# Tuning a two-helix minibinder against a falcon phospholipase A2

The starting design is a 68-residue minibinder that lays two helices against phospholipase A2 from Falconidae. Every structure and binding change here is computed from predicted interfaces rather than measured.

Target sequence: MDKGFSSLSYFNKSLSPAYGSLWELHKMITKTTGKNALLHYSSYGCYCGLGGRGQPKDATDRCCQLHDTCYNSLQSYRCNAKMQGYHYGWRSGSPSCREGSWCAQLSCECDRSLALCLRRSIGSYSKRYCFYPKLWCR

Starting binder: VINLKKLYYKLILIILIIMKKIVKKALEASGNSNPELKKLKSEIEEHMELAKEKEKEAEEEFKAKLAQ

The predicted pose of the binder on its target:
Amino acid sequence: MDKGFSSLSYFNKSLSPAYGSLWELHKMITKTTGKNALLHYSSYGCYCGLGGRGQPKDATDRCCQLHDTCYNSLQSYRCNAKMQGYHYGWRSGSPSCREGSWCAQLSCECDRSLALCLRRSIGSYSKRYCFYPKLWCR
Amino acid sequence: VINLKKLYYKLILIILIIMKKIVKKALEASGNSNPELKKLKSEIEEHMELAKEKEKEAEEEFKAKLAQ
Repeated sequence: MDKGFSSLSYFNKSLSPAYGSLWELHKMITKTTGKNALLHYSSYGCYCGLGGRGQPKDATDRCCQLHDTCYNSLQSYRCNAKMQGYHYGWRSGSPSCREGSWCAQLSCECDRSLALCLRRSIGSYSKRYCFYPKLWCR
Repeated sequence: VINLKKLYYKLILIILIIMKKIVKKALEASGNSNPELKKLKSEIEEHMELAKEKEKEAEEEFKAKLAQ
């Protein structure tokens, strides 16, 4: 019955959290931070969303910079974290990665670390860095 | 010279308007009582206002540069 906007009506009735790493990341960040991830973190600063360059703007942006580095590290070992499905659950309001292939576990850990970092940094989140034009990053 | 920053924010606003319409339809289908959809609609509206403010700032910045 609950078809939420972020699920879109065409998204099939998936019961598994294993579909699509970016979809899992969206759900994980949204629940961990209480902020819709697409709206708040898909275009933030120099590193949140599309990978970027220059100095990260604040603590939130540094979380995203570290996450970009985490994904890049996995890519060098032939693990495409952006497309890797994984299984995770919730333990005391925080994401908890479950067993899977090494790529799945590490992809999940990259995402878990980002979600927790964003929550820790939520007090300094600044709307002036939302929709930040990445070309302005130096 | 094209004001690329203003154009960027106009595109952002268009995307947010589309998202708001989708959420409004979903909320109406739920009897206007789903708290998650109400929160999402409010968040979208807030970001729409932010995008409008940034578009206006980009326009004023561009005008100031042309006056120099």

Target Phe131 sits among binder Tyr8, Tyr9, Ile12 and Leu16 from helix 1 and His47 and Leu50 from helix 2. Target Leu39 meets binder Met19, Ile44 and His47. Binder Lys39 and Lys54 hydrogen-bond to the target backbone at Gly34 and Arg128, respectively.

Each substitution is made in the current lead, the best binder so far, which at first is the starting design.

## 1. Leu37→Phe and Leu40→Arg

With these substitutions, the binder likely ranks far below the current lead. On helix 2, Leu37 has no steady target contact, while Leu40 rests against target Asn36. The variant has no reliable bound pose. A long, charged arginine may fit poorly here, but either change could be responsible.

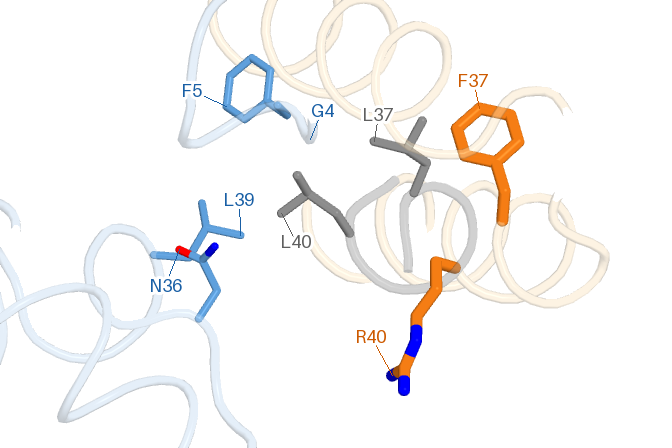
Leu37→Phe and Leu40→Arg laid onto the earlier pose near target Asn36 and Leu39, with old side chains gray, new ones orange and target residues blue. Here and below, any dashes link polar atoms that lie close in one sampled model; a bond that most other predictions lack is treated as absent in the text.

## 2. Glu46→Gln and Lys54→Ala

The predicted binding outcome for this pair, against the current lead, is a large loss. Binder Glu46 only grazes target Lys127, while Lys54 bonds to the backbone of target Arg128. Alanine cannot make that bond, which may be why the variant cannot be placed with confidence, though neither substitution is tested alone.

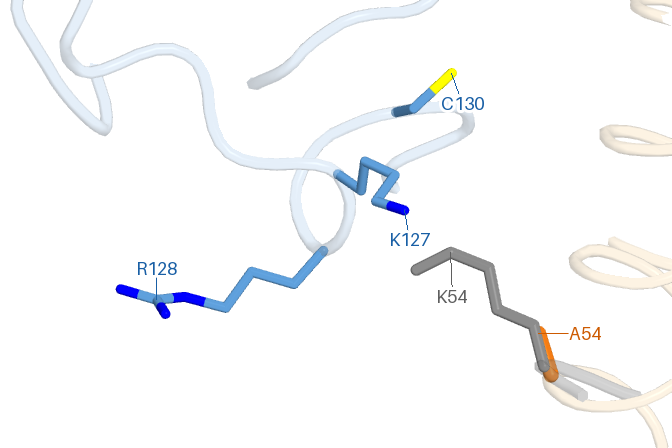
Lys54→Ala beside target Lys127, Arg128 and Cys130.

## 3. Tyr8→Ser and Ile12→Thr

Built from the current lead, this variant is modelled as much the weaker binder. Both original residues press against target Phe131, and binder Tyr8 also bonds to its backbone and touches target Pro133. No convincing pose emerges. Small polar side chains probably cover this hydrophobic surface poorly, although their separate effects are unknown.

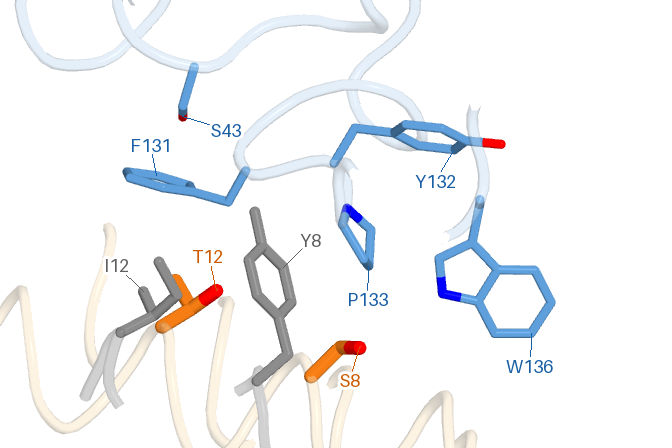
Tyr8→Ser and Ile12→Thr near target Ser43, Phe131 and Pro133.

## 4. Tyr8→Arg and Ile22→Asp

According to the prediction, this variant binds far worse than the current lead. The binder gives up its tyrosine ring against target Phe131 and Pro133, and its placement becomes uncertain. Binder Ile22 has no consistent target contact, but aspartate is a poor helix former and could hurt through the fold.

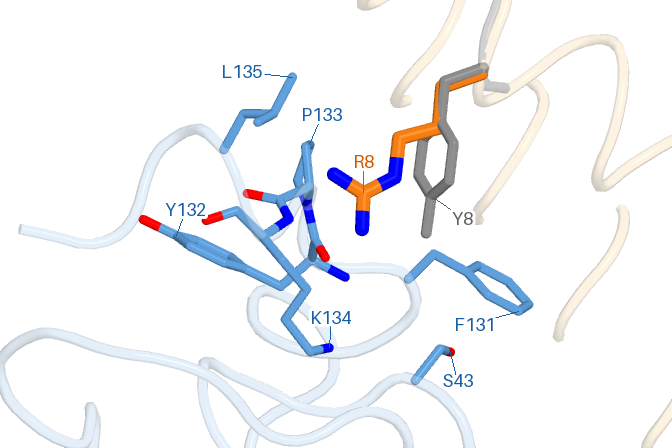
Tyr8→Arg laid onto the earlier pose near target Phe131, Tyr132 and Pro133.

## 5. Leu50→Ala

With Leu50→Ala, the binder likely ranks below the current lead. Leu50 reaches from helix 2 to target Lys127, Cys130 and Phe131, and with alanine there is no dependable pose. A methyl group is presumably too short to fill that space.

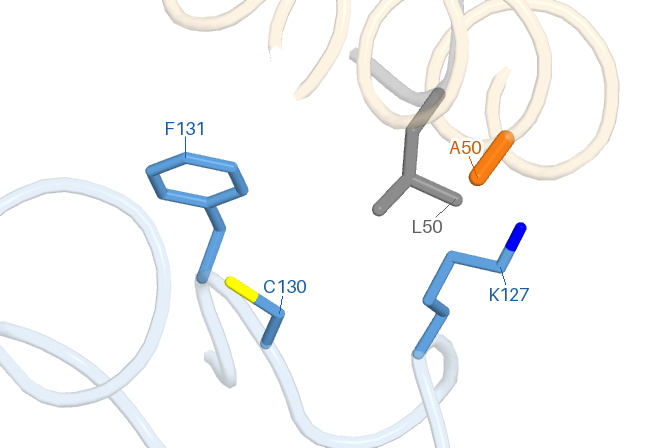
Leu50→Ala facing target Lys127, Cys130 and Phe131.

## 6. His47→Phe

The computed binding outcome for His47→Phe, relative to the current lead, is a gain. This helix 2 position keeps its contacts with target Leu39, His40 and Phe131 and adds Cys130, although binder Glu43 loses touch with target His40. The slightly larger ring may bridge the two target segments more snugly than histidine does. This variant becomes the current lead.

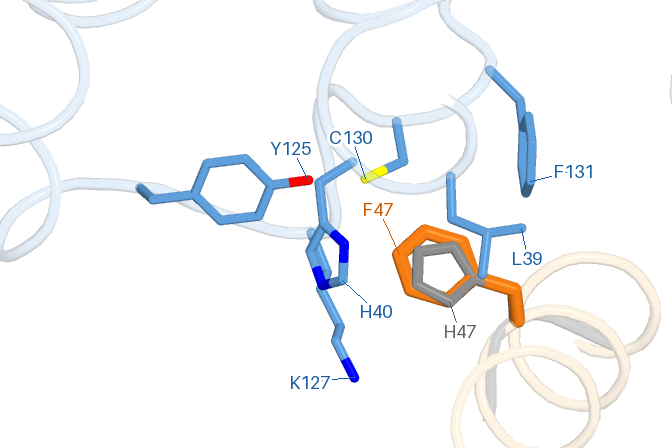
His47→Phe among target Leu39, His40, Cys130 and Phe131.

## 7. Ile12→Phe

The Ile12→Phe variant, built from the current lead, is predicted to be the stronger binder. Isoleucine touches only target Phe131, whereas phenylalanine also reaches Ser43. Binder Tyr8 gains a hydrogen bond to the backbone of target Tyr132, while binder Glu43 bonds to the backbone of target Asn36 and regains His40. The larger ring may help seat both helices. The current lead now carries Phe12 and Phe47.

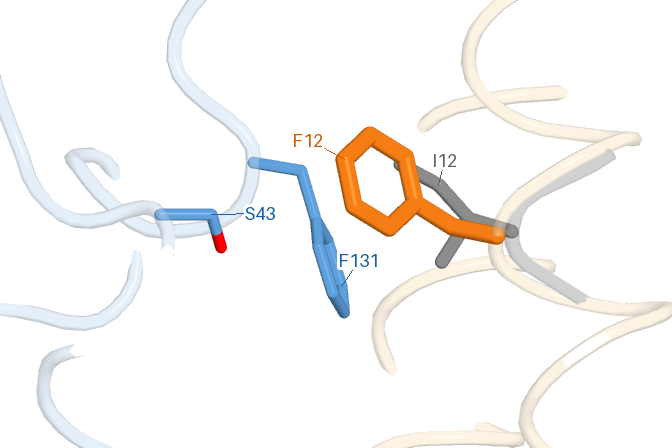
Ile12→Phe near target Ser43 and Phe131, with the old binder laid onto the new pose.

## 8. Leu40→Tyr

The prediction has Leu40→Tyr binding far worse than the current lead. Tyrosine keeps leucine's contact with target Asn36 and adds Leu39, but the binder shifts and its Glu43 loses the bond to the Asn36 backbone. The ring seems to fit only by displacing the binder, so an extra contact need not help.

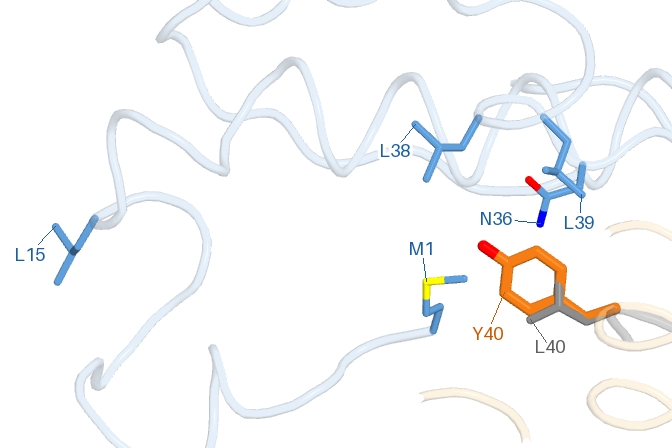
Leu40→Tyr near target Asn36, Leu38 and Leu39.

## 9. Leu50→Met

With Leu50→Met, the binder likely falls far below the current lead. Methionine keeps target Lys127 but lets go of Cys130 and Phe131. Binder Glu43 and Lys54 lose their bonds to the target backbone, and binder Ala51 leaves Phe131, though binder Tyr9 gains target Pro133. Together with the alanine result, this suggests that leucine's branched shape matters as well as its bulk.

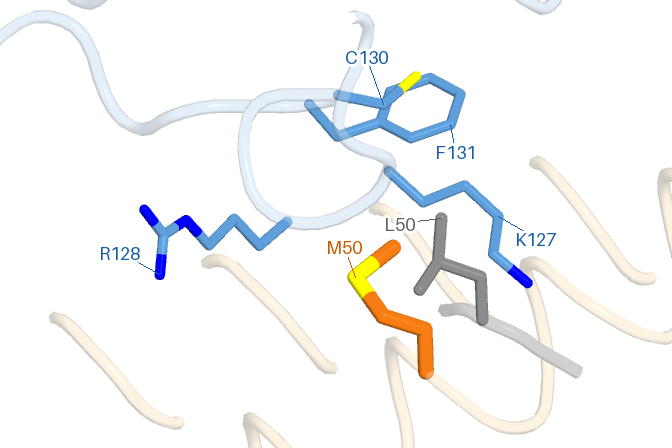
Leu50→Met beside target Lys127, Arg128, Cys130 and Phe131.

## 10. Glu43→Asp

Against the current lead, the expected binding outcome for Glu43→Asp is a large loss. On helix 2, glutamate bonds to the backbone of target Asn36 and lies against His40. Aspartate merely brushes target Leu39 and His40, and binder Lys39 loses its bond to target Gly34. The charge is unchanged, so the shorter reach is the likely problem.

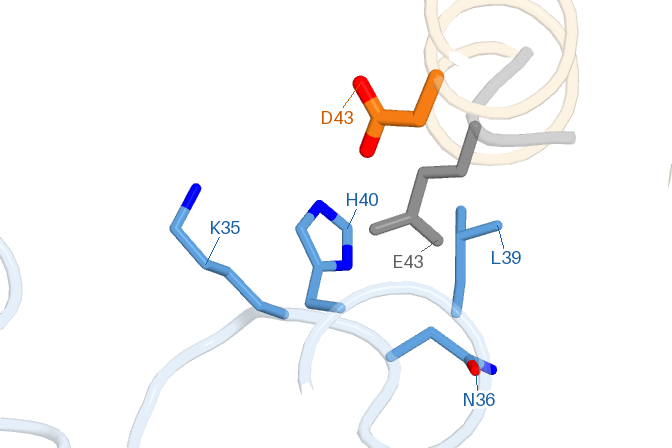
Glu43→Asp near target Asn36, Leu39 and His40.

## 11. Phe12→Leu

Made from the current lead, the Phe12→Leu variant is computed to be a much weaker binder. Leucine still meets target Phe131 but misses Ser43, as isoleucine does. Contacts rearrange around binder Tyr8 and Tyr9, binder Glu43 loses its bond to target Asn36, and binder Leu50 leaves target Cys130. Hydrophobicity apparently cannot replace the ring's reach.

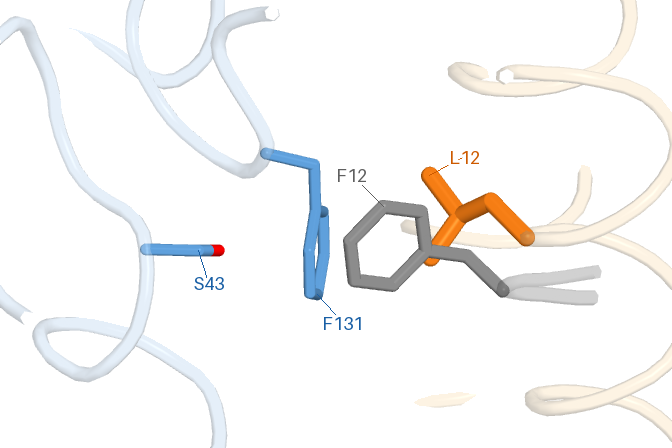
Phe12→Leu beside target Ser43 and Phe131.

## 12. Glu46→Arg

According to the prediction, Glu46→Arg binds far worse than the current lead. In that lead, binder Glu46 forms a salt bridge with target Lys127. With arginine, no trustworthy pose is found, plausibly because the reversed charge turns attraction into repulsion.

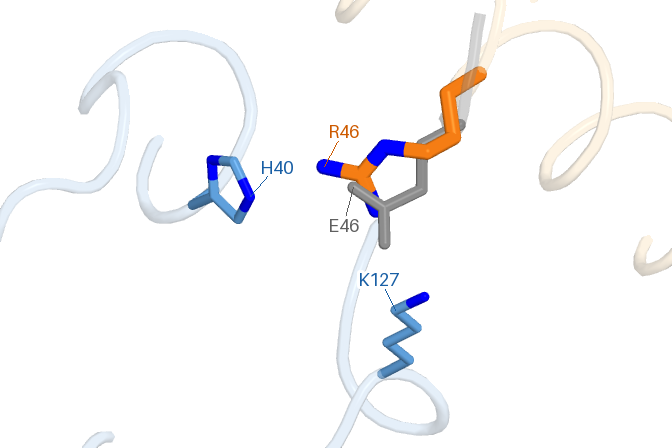
Glu46→Arg near target His40 and Lys127.

## 13. Phe12→Ile and Phe47→Leu

With both substitutions, the binder likely ranks far below the current lead. Position 12 loses target Ser43 and position 47 loses target Cys130. Binder Tyr8 and Glu43 lose their bonds to the target backbone, and new packing against target Pro133 and Arg128 does not compensate. Variant 7 implicates Ile12 in some of the loss, but the share due to Leu47 is unknown.

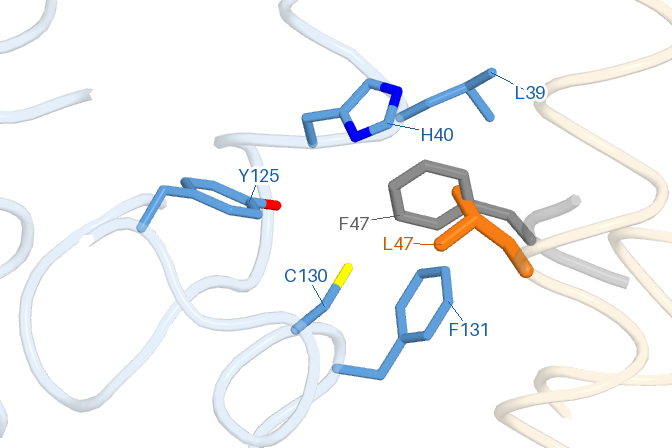
Phe47→Leu among target Leu39, His40, Cys130 and Phe131.

## 14. Lys5→Leu and Lys65→Glu

The modelled binding outcome for this pair, compared with the current lead, is a gain. Early in helix 1, Lys5 touches target Trp136, and leucine adds target Pro133. Binder position 65, late in helix 2, has no steady target contact either way. A better nonpolar match at position 5 is a reasonable guess, but the substitutions are not separated, and both lower the net charge. Both are carried into the current lead.

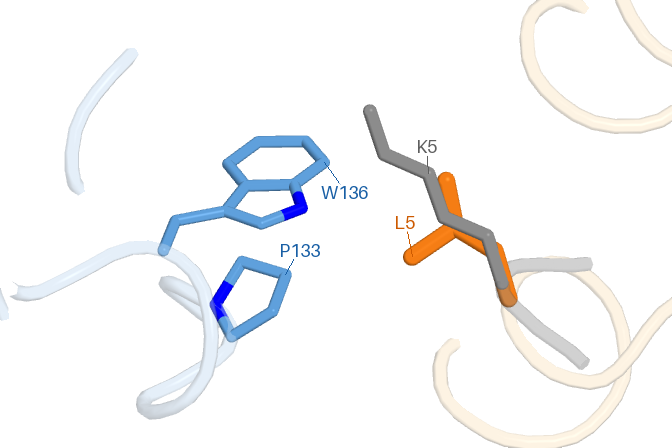
Lys5→Leu beside target Pro133 and Trp136.

## 15. Glu43→Asp

Rebuilt from the current lead, the Glu43→Asp variant is predicted to be the weaker binder. Aspartate again forfeits the bond to target Asn36 and only skims Leu39 and His40. Binder Lys39 loses target Gly34, while binder Leu16 gains target Phe131. The penalty is smaller than in variant 10, but it again points to side-chain length.

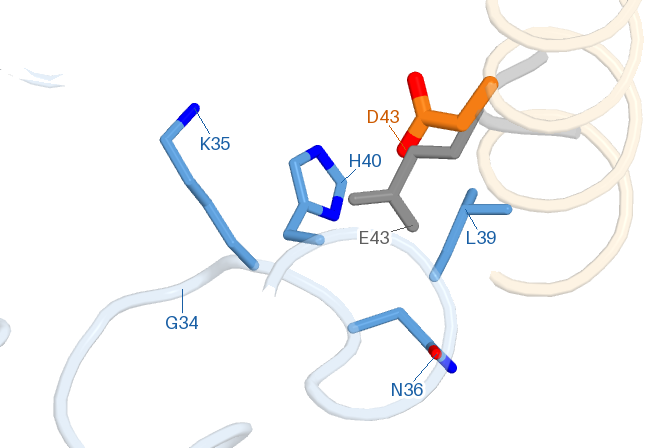
Glu43→Asp near target Gly34, Asn36, Leu39 and His40.

## 16. Leu5→Tyr

The Leu5→Tyr variant is expected to bind worse than the current lead. Tyrosine keeps leucine's packing against target Pro133 and Trp136 and even adds a hydrogen bond to Trp136. The contacts do not explain this loss.

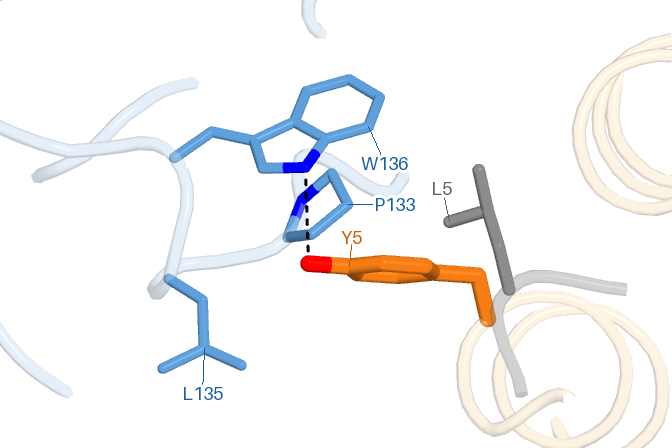
Leu5→Tyr near target Pro133, Leu135 and Trp136.

## 17. Glu65→Ala

With Glu65→Ala, the binder likely ranks alongside the current lead. Neither side chain holds a target contact. Glutamate itself therefore seems unnecessary for the gain in variant 14, though removing binder Lys65 could still have contributed. The lead keeps Glu65.

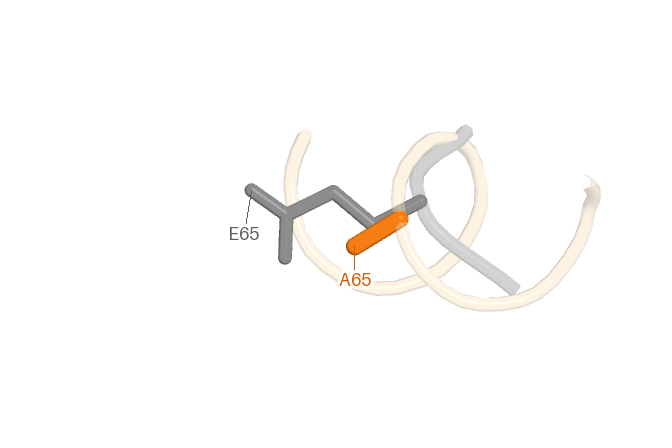
Glu65→Ala, with the old binder laid onto the new pose and no target residue close enough to draw.

## 18. Phe47→Gln

The predicted binding outcome for Phe47→Gln, against the current lead, is a wash. Glutamine stays against target Leu39 and Phe131, drops His40 and Cys130, and bonds to the Leu39 backbone. Binder Lys54 picks up target Cys130, while binder Leu40 leaves target Asn36 and binder Glu46 loses its salt bridge. The new interactions may offset the lost ones, so a ring does not appear essential here. The lead keeps Phe47.

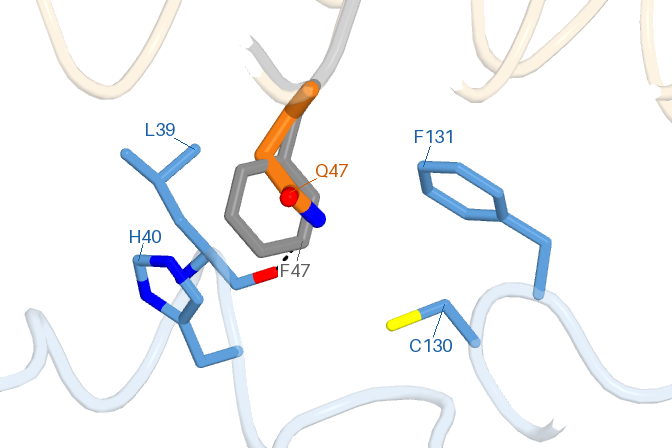
Phe47→Gln among target Leu39, His40, Cys130 and Phe131, with the old binder laid onto the new pose.

## What this target wants from a binder

The best design is variant 14, carrying Lys5→Leu, Ile12→Phe, His47→Phe and Lys65→Glu. It is predicted to bind far better than the starting design, with a confidently modelled interface.

Final binder: VINLLKLYYKLFLIILIIMKKIVKKALEASGNSNPELKKLKSEIEEFMELAKEKEKEAEEEFKAELAQ

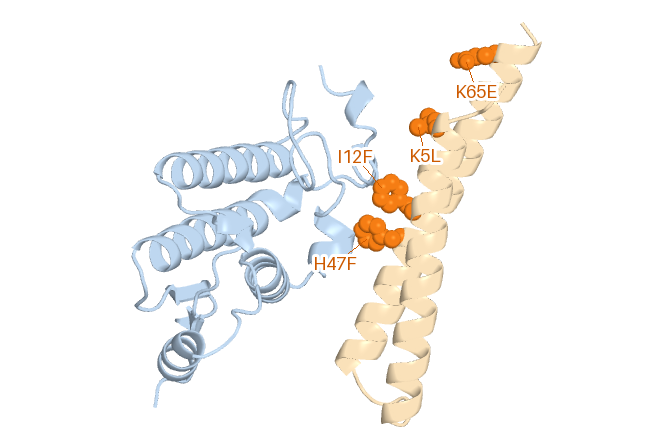
The final complex, with the target pale blue, the binder pale orange and side chains that differ from the start as orange spheres.

The predictions favor a close-fitting, mostly hydrophobic cradle for target Phe131, built around binder Tyr8, Tyr9, Phe12, Phe47, Leu50 and Ala51, with binder Met19 and Ile44 covering target Leu39. Among the residues tried, binder position 12 does best with phenylalanine and position 50 with leucine, while position 47 accepts phenylalanine or glutamine. At position 5, facing target Pro133 and Trp136, leucine is preferred to tyrosine.

Around that core, they favor polar side chains with suitable reach and charge. Binder Glu43 bonds to the backbone of target Asn36, binder Glu46 pairs with target Lys127, and binder Lys39 and Lys54 add bonds to the target backbone. Position 65 takes glutamate or alanine about equally well.

The binder changes they disfavor are shortening Glu43, reversing the charge at 46, placing tyrosine at 40, using leucine or isoleucine at 12, and swapping Leu50 for alanine or methionine. Replacing Tyr8 or Lys54 also looks risky, although that evidence comes only from paired substitutions.